Scientist: Our target is an RNA polymerase alpha subunit C-terminal domain-containing protein, and the chain we use may be only one domain of it. In bacteria, this domain helps the polymerase engage promoter DNA and activator proteins.
Target sequence: MRATLTREELFLLRTPVGNLPASRKLRRGCAQMGFRTLQEIMELGWGKLIHQQGFTYRWMNELTALLEQYQLLHLLQANPSADYR
The starting binder is an antibody Fv, heavy chain (HC) then light chain (LC), each numbered sequentially from its own first residue.
Starting template: VH: EVQLQESGPSLVKPSQTLSLTCSVTGDSISSKSWSWIRKFPGNKLEYMGYIGYFGSTYYHPSLKSRISITRDTSKNQHYLQLSSVTTEDTATYYCANTANGYWGEGTLVTVSA VL: DIVLTQSPATLSVTPGDSVSLSCRASQSVGMLLHWYQQKSHESPRLLIKYARQSMSGIPSRFSGSGSGTDFTLSINSVETEDFGMYFCQQVAGRISTFGGGTKLEIK

Folding the sequences together gives this model.
């Protein structure tokens, strides 16, 4: 059974990070690592994310807080399926 | 400072609908998601559901047939309705934003004939 | 649902003792676990978020550790104000769940 995303979840995942109320640190880290949207991060998964050039745990903390605010934490998996692609 | 306050009746009869209001000050409710959580006698906590940033809702599957979470952004309030209550719904009800550690004071609701 | 099992259910200690409270998850939640203190007639107070991150204003005697399925809240040199209930919460699932709590009481 594939994951079912709500319309709000899809909208938020596809919204450029620059258009979200993200912290300066979160925005800067996304730009440095080449992430335009949360969907790109979710497709990578945290198992690979922690090895990205430019990754810091401070940036990860900001990401996690934003994801919890939007009720998106359950979508950040260690090894996500290709369904996000 | 963000503050949350629950209000509503403290006594509800079985089969009726429990209705609670969460009033929020210090922030706009449209800027965050908001949850309802209840604490049963014996200290068991249950996450009942949430209303999201854009108003979408998600409910605990065991409550889905009986629960409704709504909001009124002009009043800066969100609401819980739980229909067809029984004595097993007796609990202290909290509104919360757990991402920031914001919790209301809680309100005890007793379901009794 | 992700089940969180806290142990022991009750922990009786003398002020000055150091203690550890356990929370075990039925499946991995990574680091996505919070710890709360709740005293009688109060709302839950967030102590530690994301397994290890102390909230502002929390005394340094509180610390969190663990990841995956096994988590620990440590209290170094318990003070009289620390007695009360402690709950863990997972935020990895779409619906959050809480542990059953550990009561910390005076011996």
């Amino acid at each position: 059974m594939r994951a079912t995303l709500t319309r709000e979840e899809l909208f938020l995942l596809r919204t450029p990070v620059g258009n979200l109320p993200a912290s300066r640190k979160l925005r800067r880290g996304c730009a440095q690592m080449g992430f335009r949207t949360l969907q790109e991060i979710m497709e990578l998964g945290w198992g690979k994310l922690i090895h990205q050039q430019g990754f810091t745990y401070r940036w990860m903390n900001e990401l996690t807080a934003l994801l919890e605010q939007y009720q998106l934490l359950h979508l950040l998996q260690a090894n996500p399926s290709a369904d996000y692609r | 400072e963000v503050q949350l306050q629950e209000s509503g009746p403290s006594l509800v009869k079985p089969s009726q609908t429990l209705s609670l209001t969460c009033s929020v000050t210090g922030d706009s409710i449209s800027s965050k998601s908001w949850s309802w959580i209840r604490k049963f006698p014996g200290n068991k906590l249950e996450y009942m559901g949430y209303i999201g940033y854009f108003g979408s809702t998600y409910y605990h599957p065991s409550l889905k047939s009986r629960i409704s979470i709504t909001r009124d952004t002009s009043k800066n309030q969100h609401y819980l309705q739980l229909s067809s209550v029984t004595t097993e719904d007796t609990a202290t009800y909290y509104c919360a934003n757990t991402a920031n550690g914001y919790w209301g004071e809680g309100t005890l609701v007793t379901v009794s004939a | 649902d992700i089940v969180l099992t806290q142990s022991p259910a009750t922990l009786s200690v003398t002020p000055g003792d150091s203690v550890s409270l356990s929370c075990r998850a039925s499946q991995s939640v990574g680091m996505l676990l919070h710890w709360y203190q709740q005293k009688s007639h109060e709302s839950p107070r967030l102590l530690i978020k994301y397994a290890r991150q102390s909230m502002s204003g929390i005394p340094s005697r509180f610390s969190g550790s663990g990841s995956g399925t096994d988590f620990t809240l440590s209290i170094n040199s318990v003070e009289t104000e620390d007695f009360g209930m402690y709950f863990c919460q997972q935020v990895a699932g779409r619906i959050s769940t809480f542990g059953g709590g550990t009561k910390l009481e005076i011996k």
What does the site look like?

Colleague: It is mostly helical, with a few loop residues. Acidic Glu8, Glu9 and Glu68 sit among polar Asn61, Thr64, Gln69 and Gln71, and greasy or aromatic Leu12, Trp46, Tyr57, Met60, Tyr70 and Leu73. In the template, HC loops cover Glu8 and the Glu68 to Gln71 stretch, while LC loops cover Thr64, Glu68, Leu73 and His74. Keep in mind that all the structures and binding effects we discuss are computed; none has been measured.

Scientist: The first variant combines HC S33L in CDR-H1, HC N97T in CDR-H3 and LC Y50L in CDR-L2. How does it fare?

Colleague: It is expected to reduce affinity, so the template stays. HC Ser33 hydrogen-bonds to target Gln69 and Gln71, and LC Tyr50 lies against Thr64 and Glu68 and hydrogen-bonds to Glu68. HC Asn97 only grazes Gln69. The variant has no reliably predicted pose, so its new contacts are unknown. A likely factor is that Leu cannot replace the hydrogen bonds of Ser or Tyr, though the three substitutions cannot be separated.

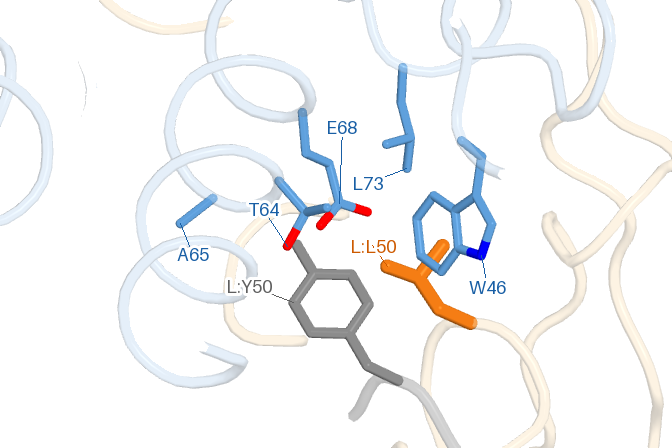
LC Y50L near target Thr64, Ala65, Glu68 and Leu73, with the old side chain in gray, the new one in orange and the target's residues in blue. The close-ups each come from a single predicted structure, whose polar contacts are dashed; some don't hold up in repeat predictions, and the text doesn't count them.

Scientist: Next come HC I29V in CDR-H1, HC Y53V in CDR-H2 and LC G93N in CDR-L3, on the same template.

Colleague: This variant is expected to reduce affinity strongly, and it is not adopted. HC Tyr53 packs against target Tyr70, and its backbone hydrogen-bonds to Glu8. HC Ile29 has no lasting contact, and LC Gly93 only brushes His74. No trustworthy pose emerges for the variant. Val offers Tyr70 a smaller surface than Tyr does, which may contribute, but nothing here isolates it.

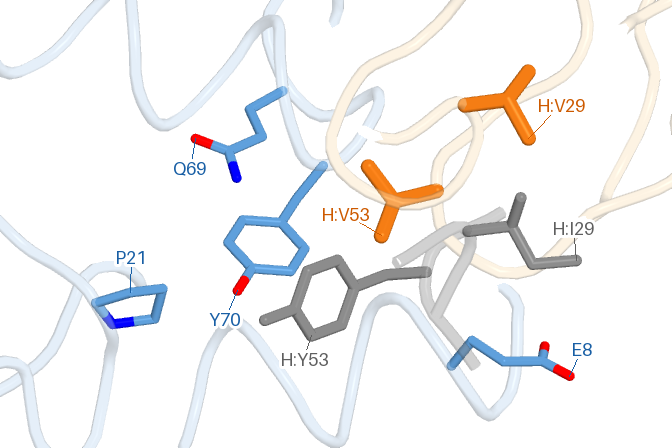
HC Y53V and HC I29V, shown with target Glu8, Gln69 and Tyr70.

Scientist: What about HC G55N and HC S56R, both in CDR-H2, with HC N97S in CDR-H3?

Colleague: A large loss: the variant is expected to reduce affinity markedly, and the template holds. HC Ser56 makes backbone and side-chain hydrogen bonds to target Glu8, while HC Gly55 and HC Asn97 have only marginal contacts. The model cannot place the variant with confidence. Charge alone would favor Arg beside Glu8, so bulk is the likelier problem, since Arg is far larger than Ser.

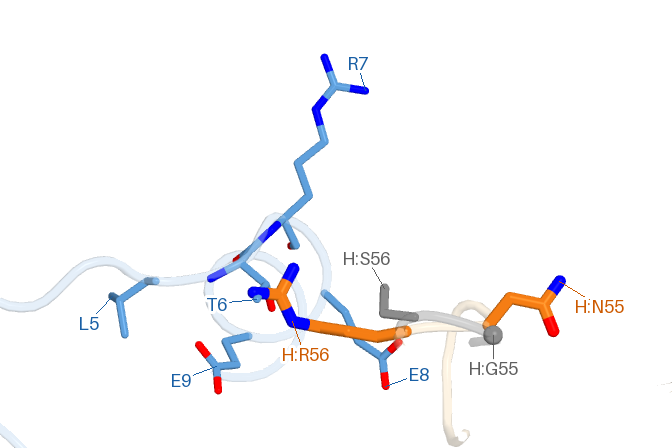
HC S56R and HC G55N, laid onto the earlier design's pose, near target Arg7, Glu8 and Glu9.

Scientist: Then HC G52K in CDR-H2 with LC R94H in CDR-L3?

Colleague: Again, affinity is expected to be reduced by a wide margin, and nothing carries forward. LC Arg94 forms a salt bridge with target Glu9, hydrogen-bonds to His74 and to the backbone of Thr4, and packs on His74. HC Gly52 lies at the edge of Glu8. The variant's pose is unreliable. His is shorter than Arg and mostly uncharged at neutral pH, so a weakened link to Glu9 is a reasonable suspicion, with Lys52 a possible contributor.

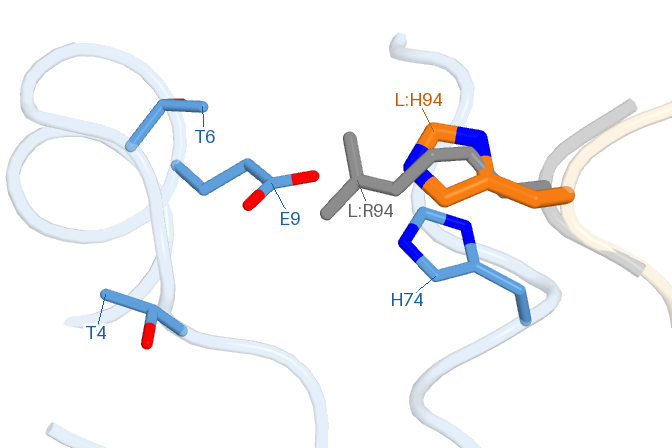
LC R94H beside target Thr4, Glu9 and His74.

Scientist: And HC F54N and HC S56Y in CDR-H2, plus HC T98S in CDR-H3?

Colleague: That set is expected to reduce affinity, again by a large amount, so the template is unchanged. HC Phe54 packs on target Glu8, Phe11 and Leu12, and its backbone hydrogen-bonds to Glu8. HC Ser56 also holds Glu8, and HC Thr98 hardly meets Glu68. The prediction yields no dependable pose. Polar Asn is a poor match for Phe11 and Leu12, and Tyr is much bulkier than Ser; either could matter.

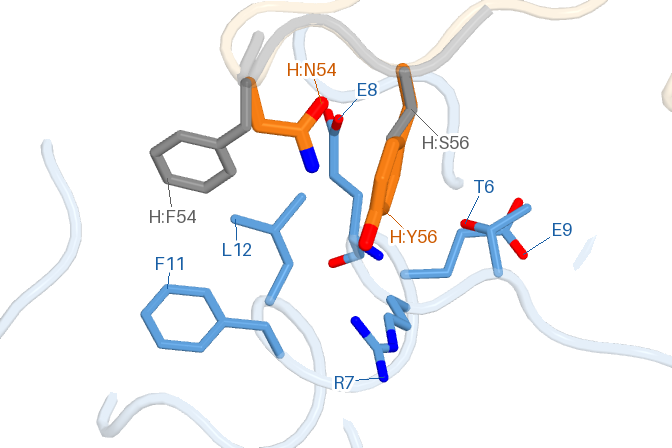
HC F54N and HC S56Y, laid onto the earlier design's pose, near target Glu8, Phe11 and Leu12.

Scientist: Now HC Y53I in CDR-H2 together with LC L32W in CDR-L1.

Colleague: This one is expected to enhance affinity, and it becomes the template. LC Leu32 packs only on target Leu73, whereas Trp32 spreads over Trp46, Met60, Thr64, Leu73 and Leu76. HC Ile53 keeps what Tyr had: packing on Tyr70 and the backbone hydrogen bond to Glu8. The broad aromatic surface of Trp probably helps, although the pair is tested only together.

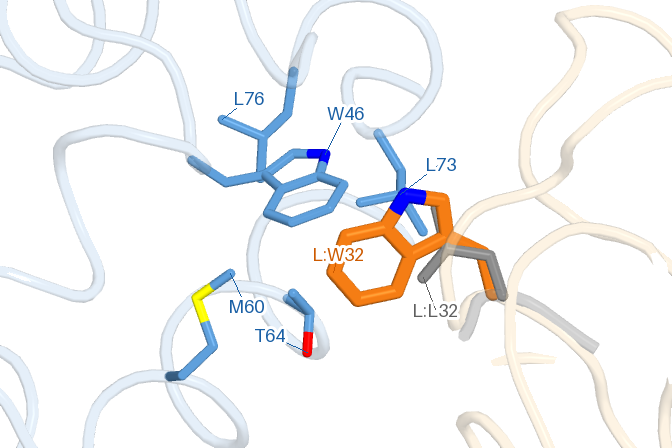
LC L32W among target Trp46, Met60, Thr64, Leu73 and Leu76.

Scientist: On that template, what do HC I29V in CDR-H1, HC I53Y in CDR-H2 and LC W32L in CDR-L1 do?

Colleague: They are expected to reduce affinity, so Ile53 and Trp32 remain. LC Leu32 keeps target Thr64 and Leu73 but gives up Trp46, Met60 and Leu76. HC Tyr53 makes the same contacts as Ile53, and residue 29 makes none either way. HC Lys32 also leaves Gln69. The smaller nonpolar surface at LC 32 is the plainest explanation, but not an isolated one.

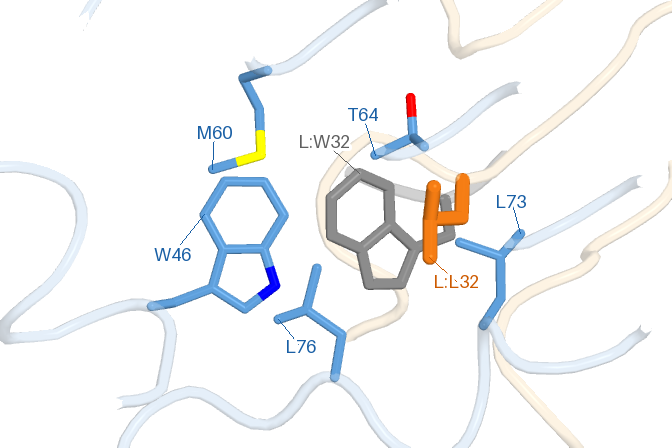
LC W32L among target Trp46, Met60, Thr64, Leu73 and Leu76.

Scientist: What of LC K49I, in the framework, with LC V91E in CDR-L3?

Colleague: A steep drop: the variant is expected to reduce affinity, and it is dropped. LC Val91 packs on target Glu68, while LC Lys49 scarcely meets Ala65. No pose can be trusted afterwards. Glu91 would set one negative charge near another at Glu68, a likely source of repulsion, though K49I may share the blame.

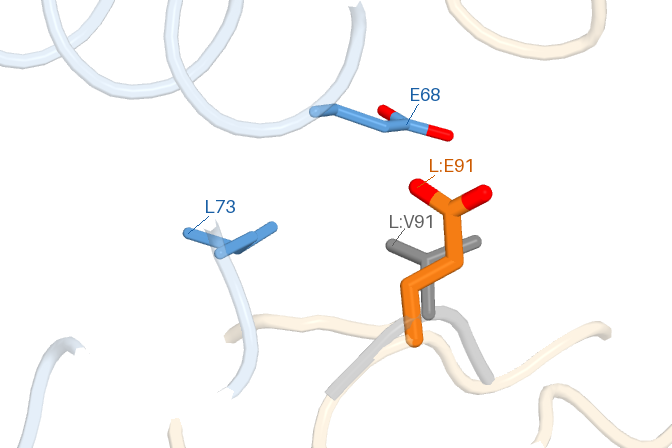
LC V91E, laid onto the earlier design's pose, near target Glu68 and Leu73.

Scientist: And HC G52L in CDR-H2 with HC N100D in CDR-H3?

Colleague: Affinity is expected to stay about the same, and the template is kept. HC Leu52 gains packing on target Glu8 and Gln71, and HC Asp100 retains the hydrogen bond to Gln69. HC Ser33 adds a backbone hydrogen bond to Gln69 but no longer packs on Gln71. HC Phe54 loses Leu12, and LC Trp32 loses Leu76. Gains and losses may simply offset each other.

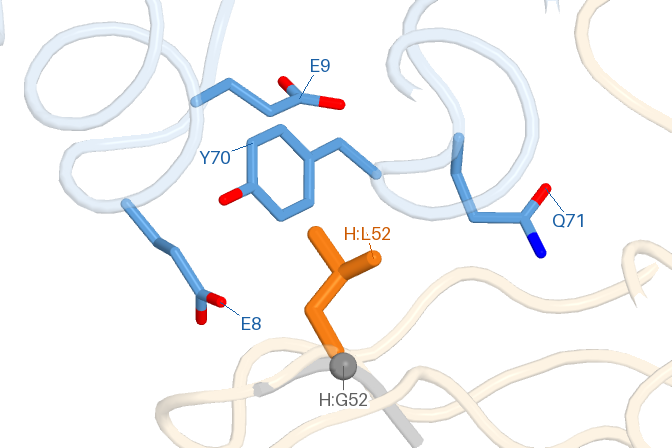
HC G52L near target Glu8, Tyr70 and Gln71.

Scientist: Next, HC S33N in CDR-H1, LC Y50F in CDR-L2 and LC R94Y in CDR-L3.

Colleague: The set is expected to reduce affinity greatly, and the template stands. LC Tyr50 now hydrogen-bonds to target Glu68 and to the backbone of Thr64; LC Arg94 holds Glu9 and His74; HC Ser33 hydrogen-bonds to Gln69 and Gln71. The variant's pose is too uncertain to read. Phe lacks the hydroxyl of Tyr, and Tyr lacks the positive charge of Arg, so both LC changes are suspects.

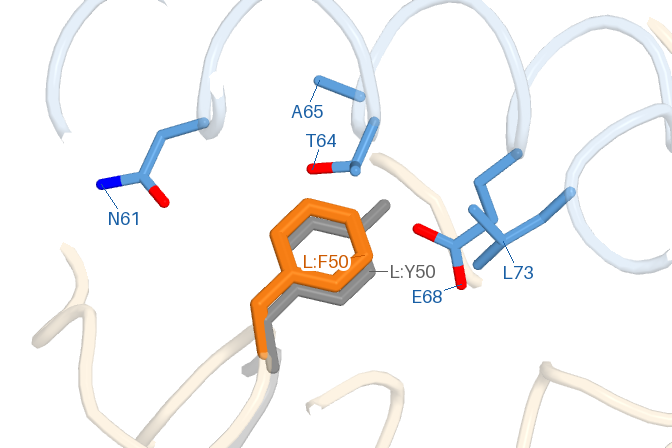
LC Y50F beside target Thr64, Ala65 and Glu68.

Scientist: How about HC S56N in CDR-H2 with LC G30L and LC M31F, both in CDR-L1?

Colleague: It is expected to enhance affinity, and all three substitutions enter the template. LC Leu30 packs on target Trp46, where Gly30 had no steady contact. LC Phe31 reaches Tyr57, Met60 and Thr64, while Met31 only skimmed Asn61. LC Trp32 adds a hydrogen bond to Thr64. On the HC side, Asn56 still packs on Glu8 but loses its hydrogen bond, as does the backbone of Ile53; Ser33 loses its bond to the Gln69 backbone, and Lys32 its packing there. Added nonpolar surface on the LC probably outweighs these losses.

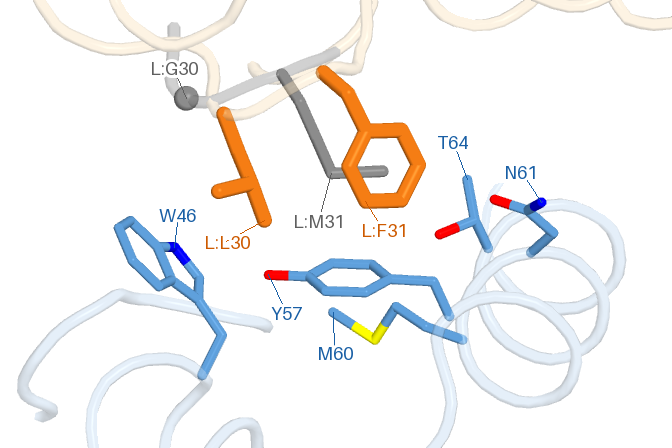
LC M31F and LC G30L near target Trp46, Tyr57, Met60 and Thr64.

Scientist: With that template, what happens on HC I53Y in CDR-H2 and LC W32L in CDR-L1?

Colleague: The variant is expected to reduce affinity, so it goes no further. LC Leu32 touches only target Leu73, losing Trp46, Thr64 and Leu76, and LC Phe31 slips off Tyr57. HC Tyr53 still packs on Tyr70. New polar contacts appear from HC Lys32 and HC Ser33 to Gln69 and from HC Thr98 to Glu68, yet they do not seem to make up for the lost aromatic surface.

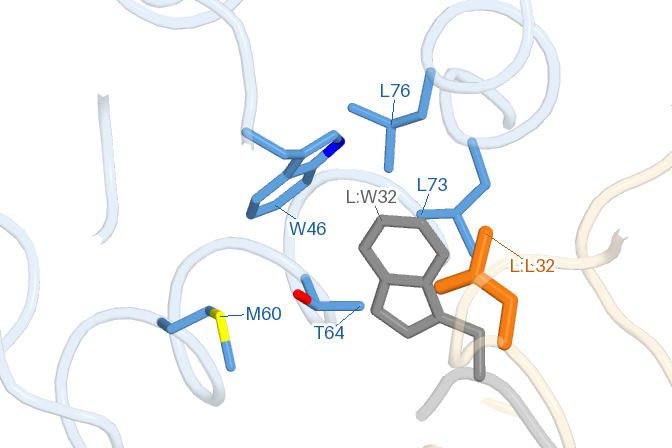
LC W32L among target Trp46, Met60, Thr64, Leu73 and Leu76.

Scientist: And HC A99S in CDR-H3 with LC L30G in CDR-L1?

Colleague: Affinity is expected to be reduced, and the template keeps Ala99 and Leu30. HC Ser99 packs on target Glu68 just as Ala does. LC Gly30, with no side chain, is left with only a trace of contact to Trp46. That lost nonpolar contact is the likelier cause, though not a proven one.

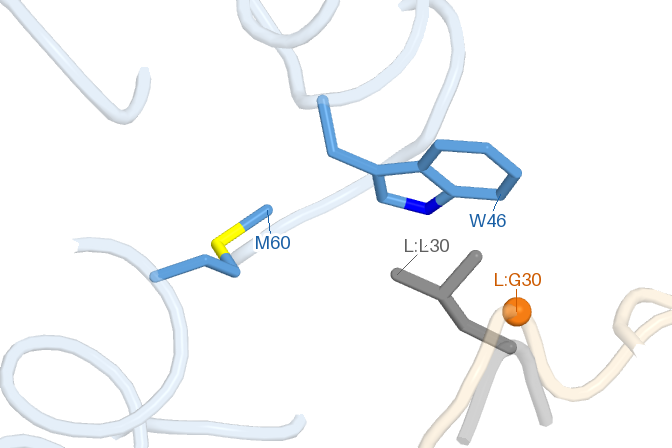
LC L30G near target Trp46 and Met60.

Scientist: Then LC Y50G in CDR-L2 with LC R94Y in CDR-L3?

Colleague: Affinity is expected to be much reduced, so neither is kept. LC Tyr50 packs on target Thr64, Ala65 and Glu68 and hydrogen-bonds to Glu68; LC Arg94 pairs with Glu9 and packs on His74. The variant gives no pose worth interpreting. Gly removes a whole side chain and Tyr removes a positive charge, so either loss could contribute.

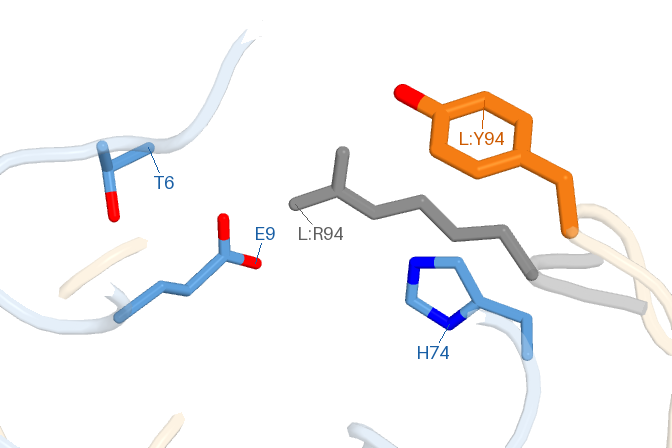
LC R94Y near target Glu9 and His74.

Scientist: What about HC A99H in CDR-H3 with LC V29I in CDR-L1?

Colleague: The pair is expected to enhance affinity, and it becomes the template. The contacts do not explain why. HC His99 packs on target Glu68, as Ala did, and LC residue 29 has no steady contact before or after. Meanwhile HC Ser33 loses its hydrogen bond to Gln71, and LC Tyr50 loses Glu68. His is larger than Ala and can carry some positive charge, which might suit Glu68, but that is tentative.

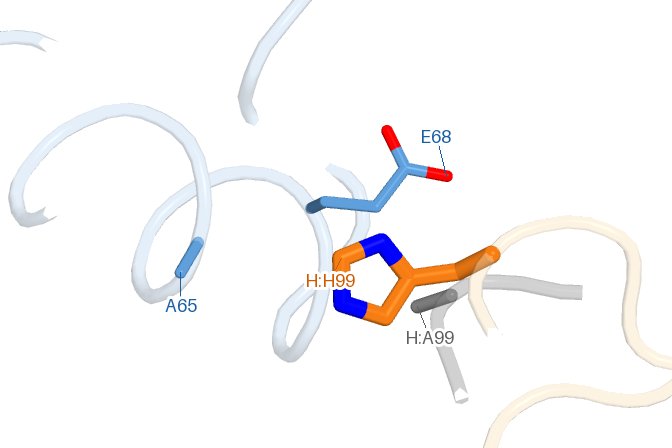
HC A99H beside target Ala65 and Glu68.

Scientist: Where does that leave us?

Colleague: That was the last variant, and its template is the overall best, expected to enhance affinity by a large margin over the start. It carries HC Y53I, S56N and A99H, and LC V29I, G30L, M31F and L32W.
Final design: VH: EVQLQESGPSLVKPSQTLSLTCSVTGDSISSKSWSWIRKFPGNKLEYMGYIGIFGNTYYHPSLKSRISITRDTSKNQHYLQLSSVTTEDTATYYCANTHNGYWGEGTLVTVSA VL: DIVLTQSPATLSVTPGDSVSLSCRASQSILFWLHWYQQKSHESPRLLIKYARQSMSGIPSRFSGSGSGTDFTLSINSVETEDFGMYFCQQVAGRISTFGGGTKLEIK

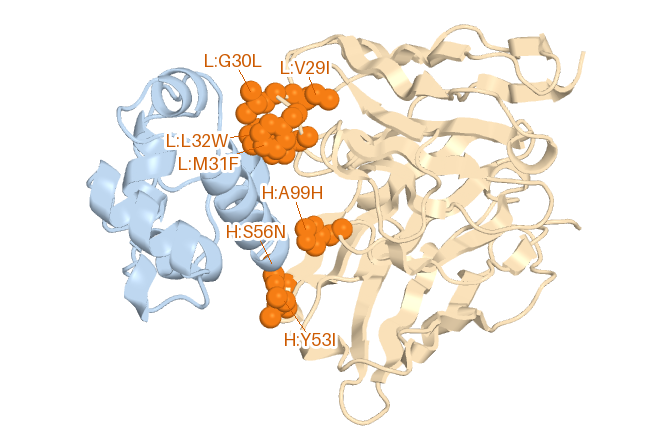
The whole final complex, with the target in pale blue, the binder in pale orange and the side chains that differ from the start as orange spheres.

Scientist: So what does this target want from a binder?

Colleague: The predictions favor a nonpolar, largely aromatic LC CDR-L1: Leu30, Phe31 and Trp32 against target Trp46, Tyr57, Met60, Leu73 and Leu76. Returning LC 32 to Leu is unfavorable twice, though always alongside a change at HC 53. They also favor keeping LC Arg94 opposite Glu9, since His and Tyr both accompany large losses. LC Tyr50 is best left alone: Leu, Phe and Gly all sit in weaker variants, even though its Glu68 contact proves dispensable.

On the HC, keep Phe54 against Leu12 and Ser33 near Gln71. Position 53 accepts Ile, and position 56 seems to want something small, such as Ser or Asn, rather than Arg or Tyr. His99 is favored beside Glu68, for reasons still unclear. Avoid adding acid at LC 91, near Glu68. Most of these substitutions are tested in company, so treat each lesson as a lead rather than a rule.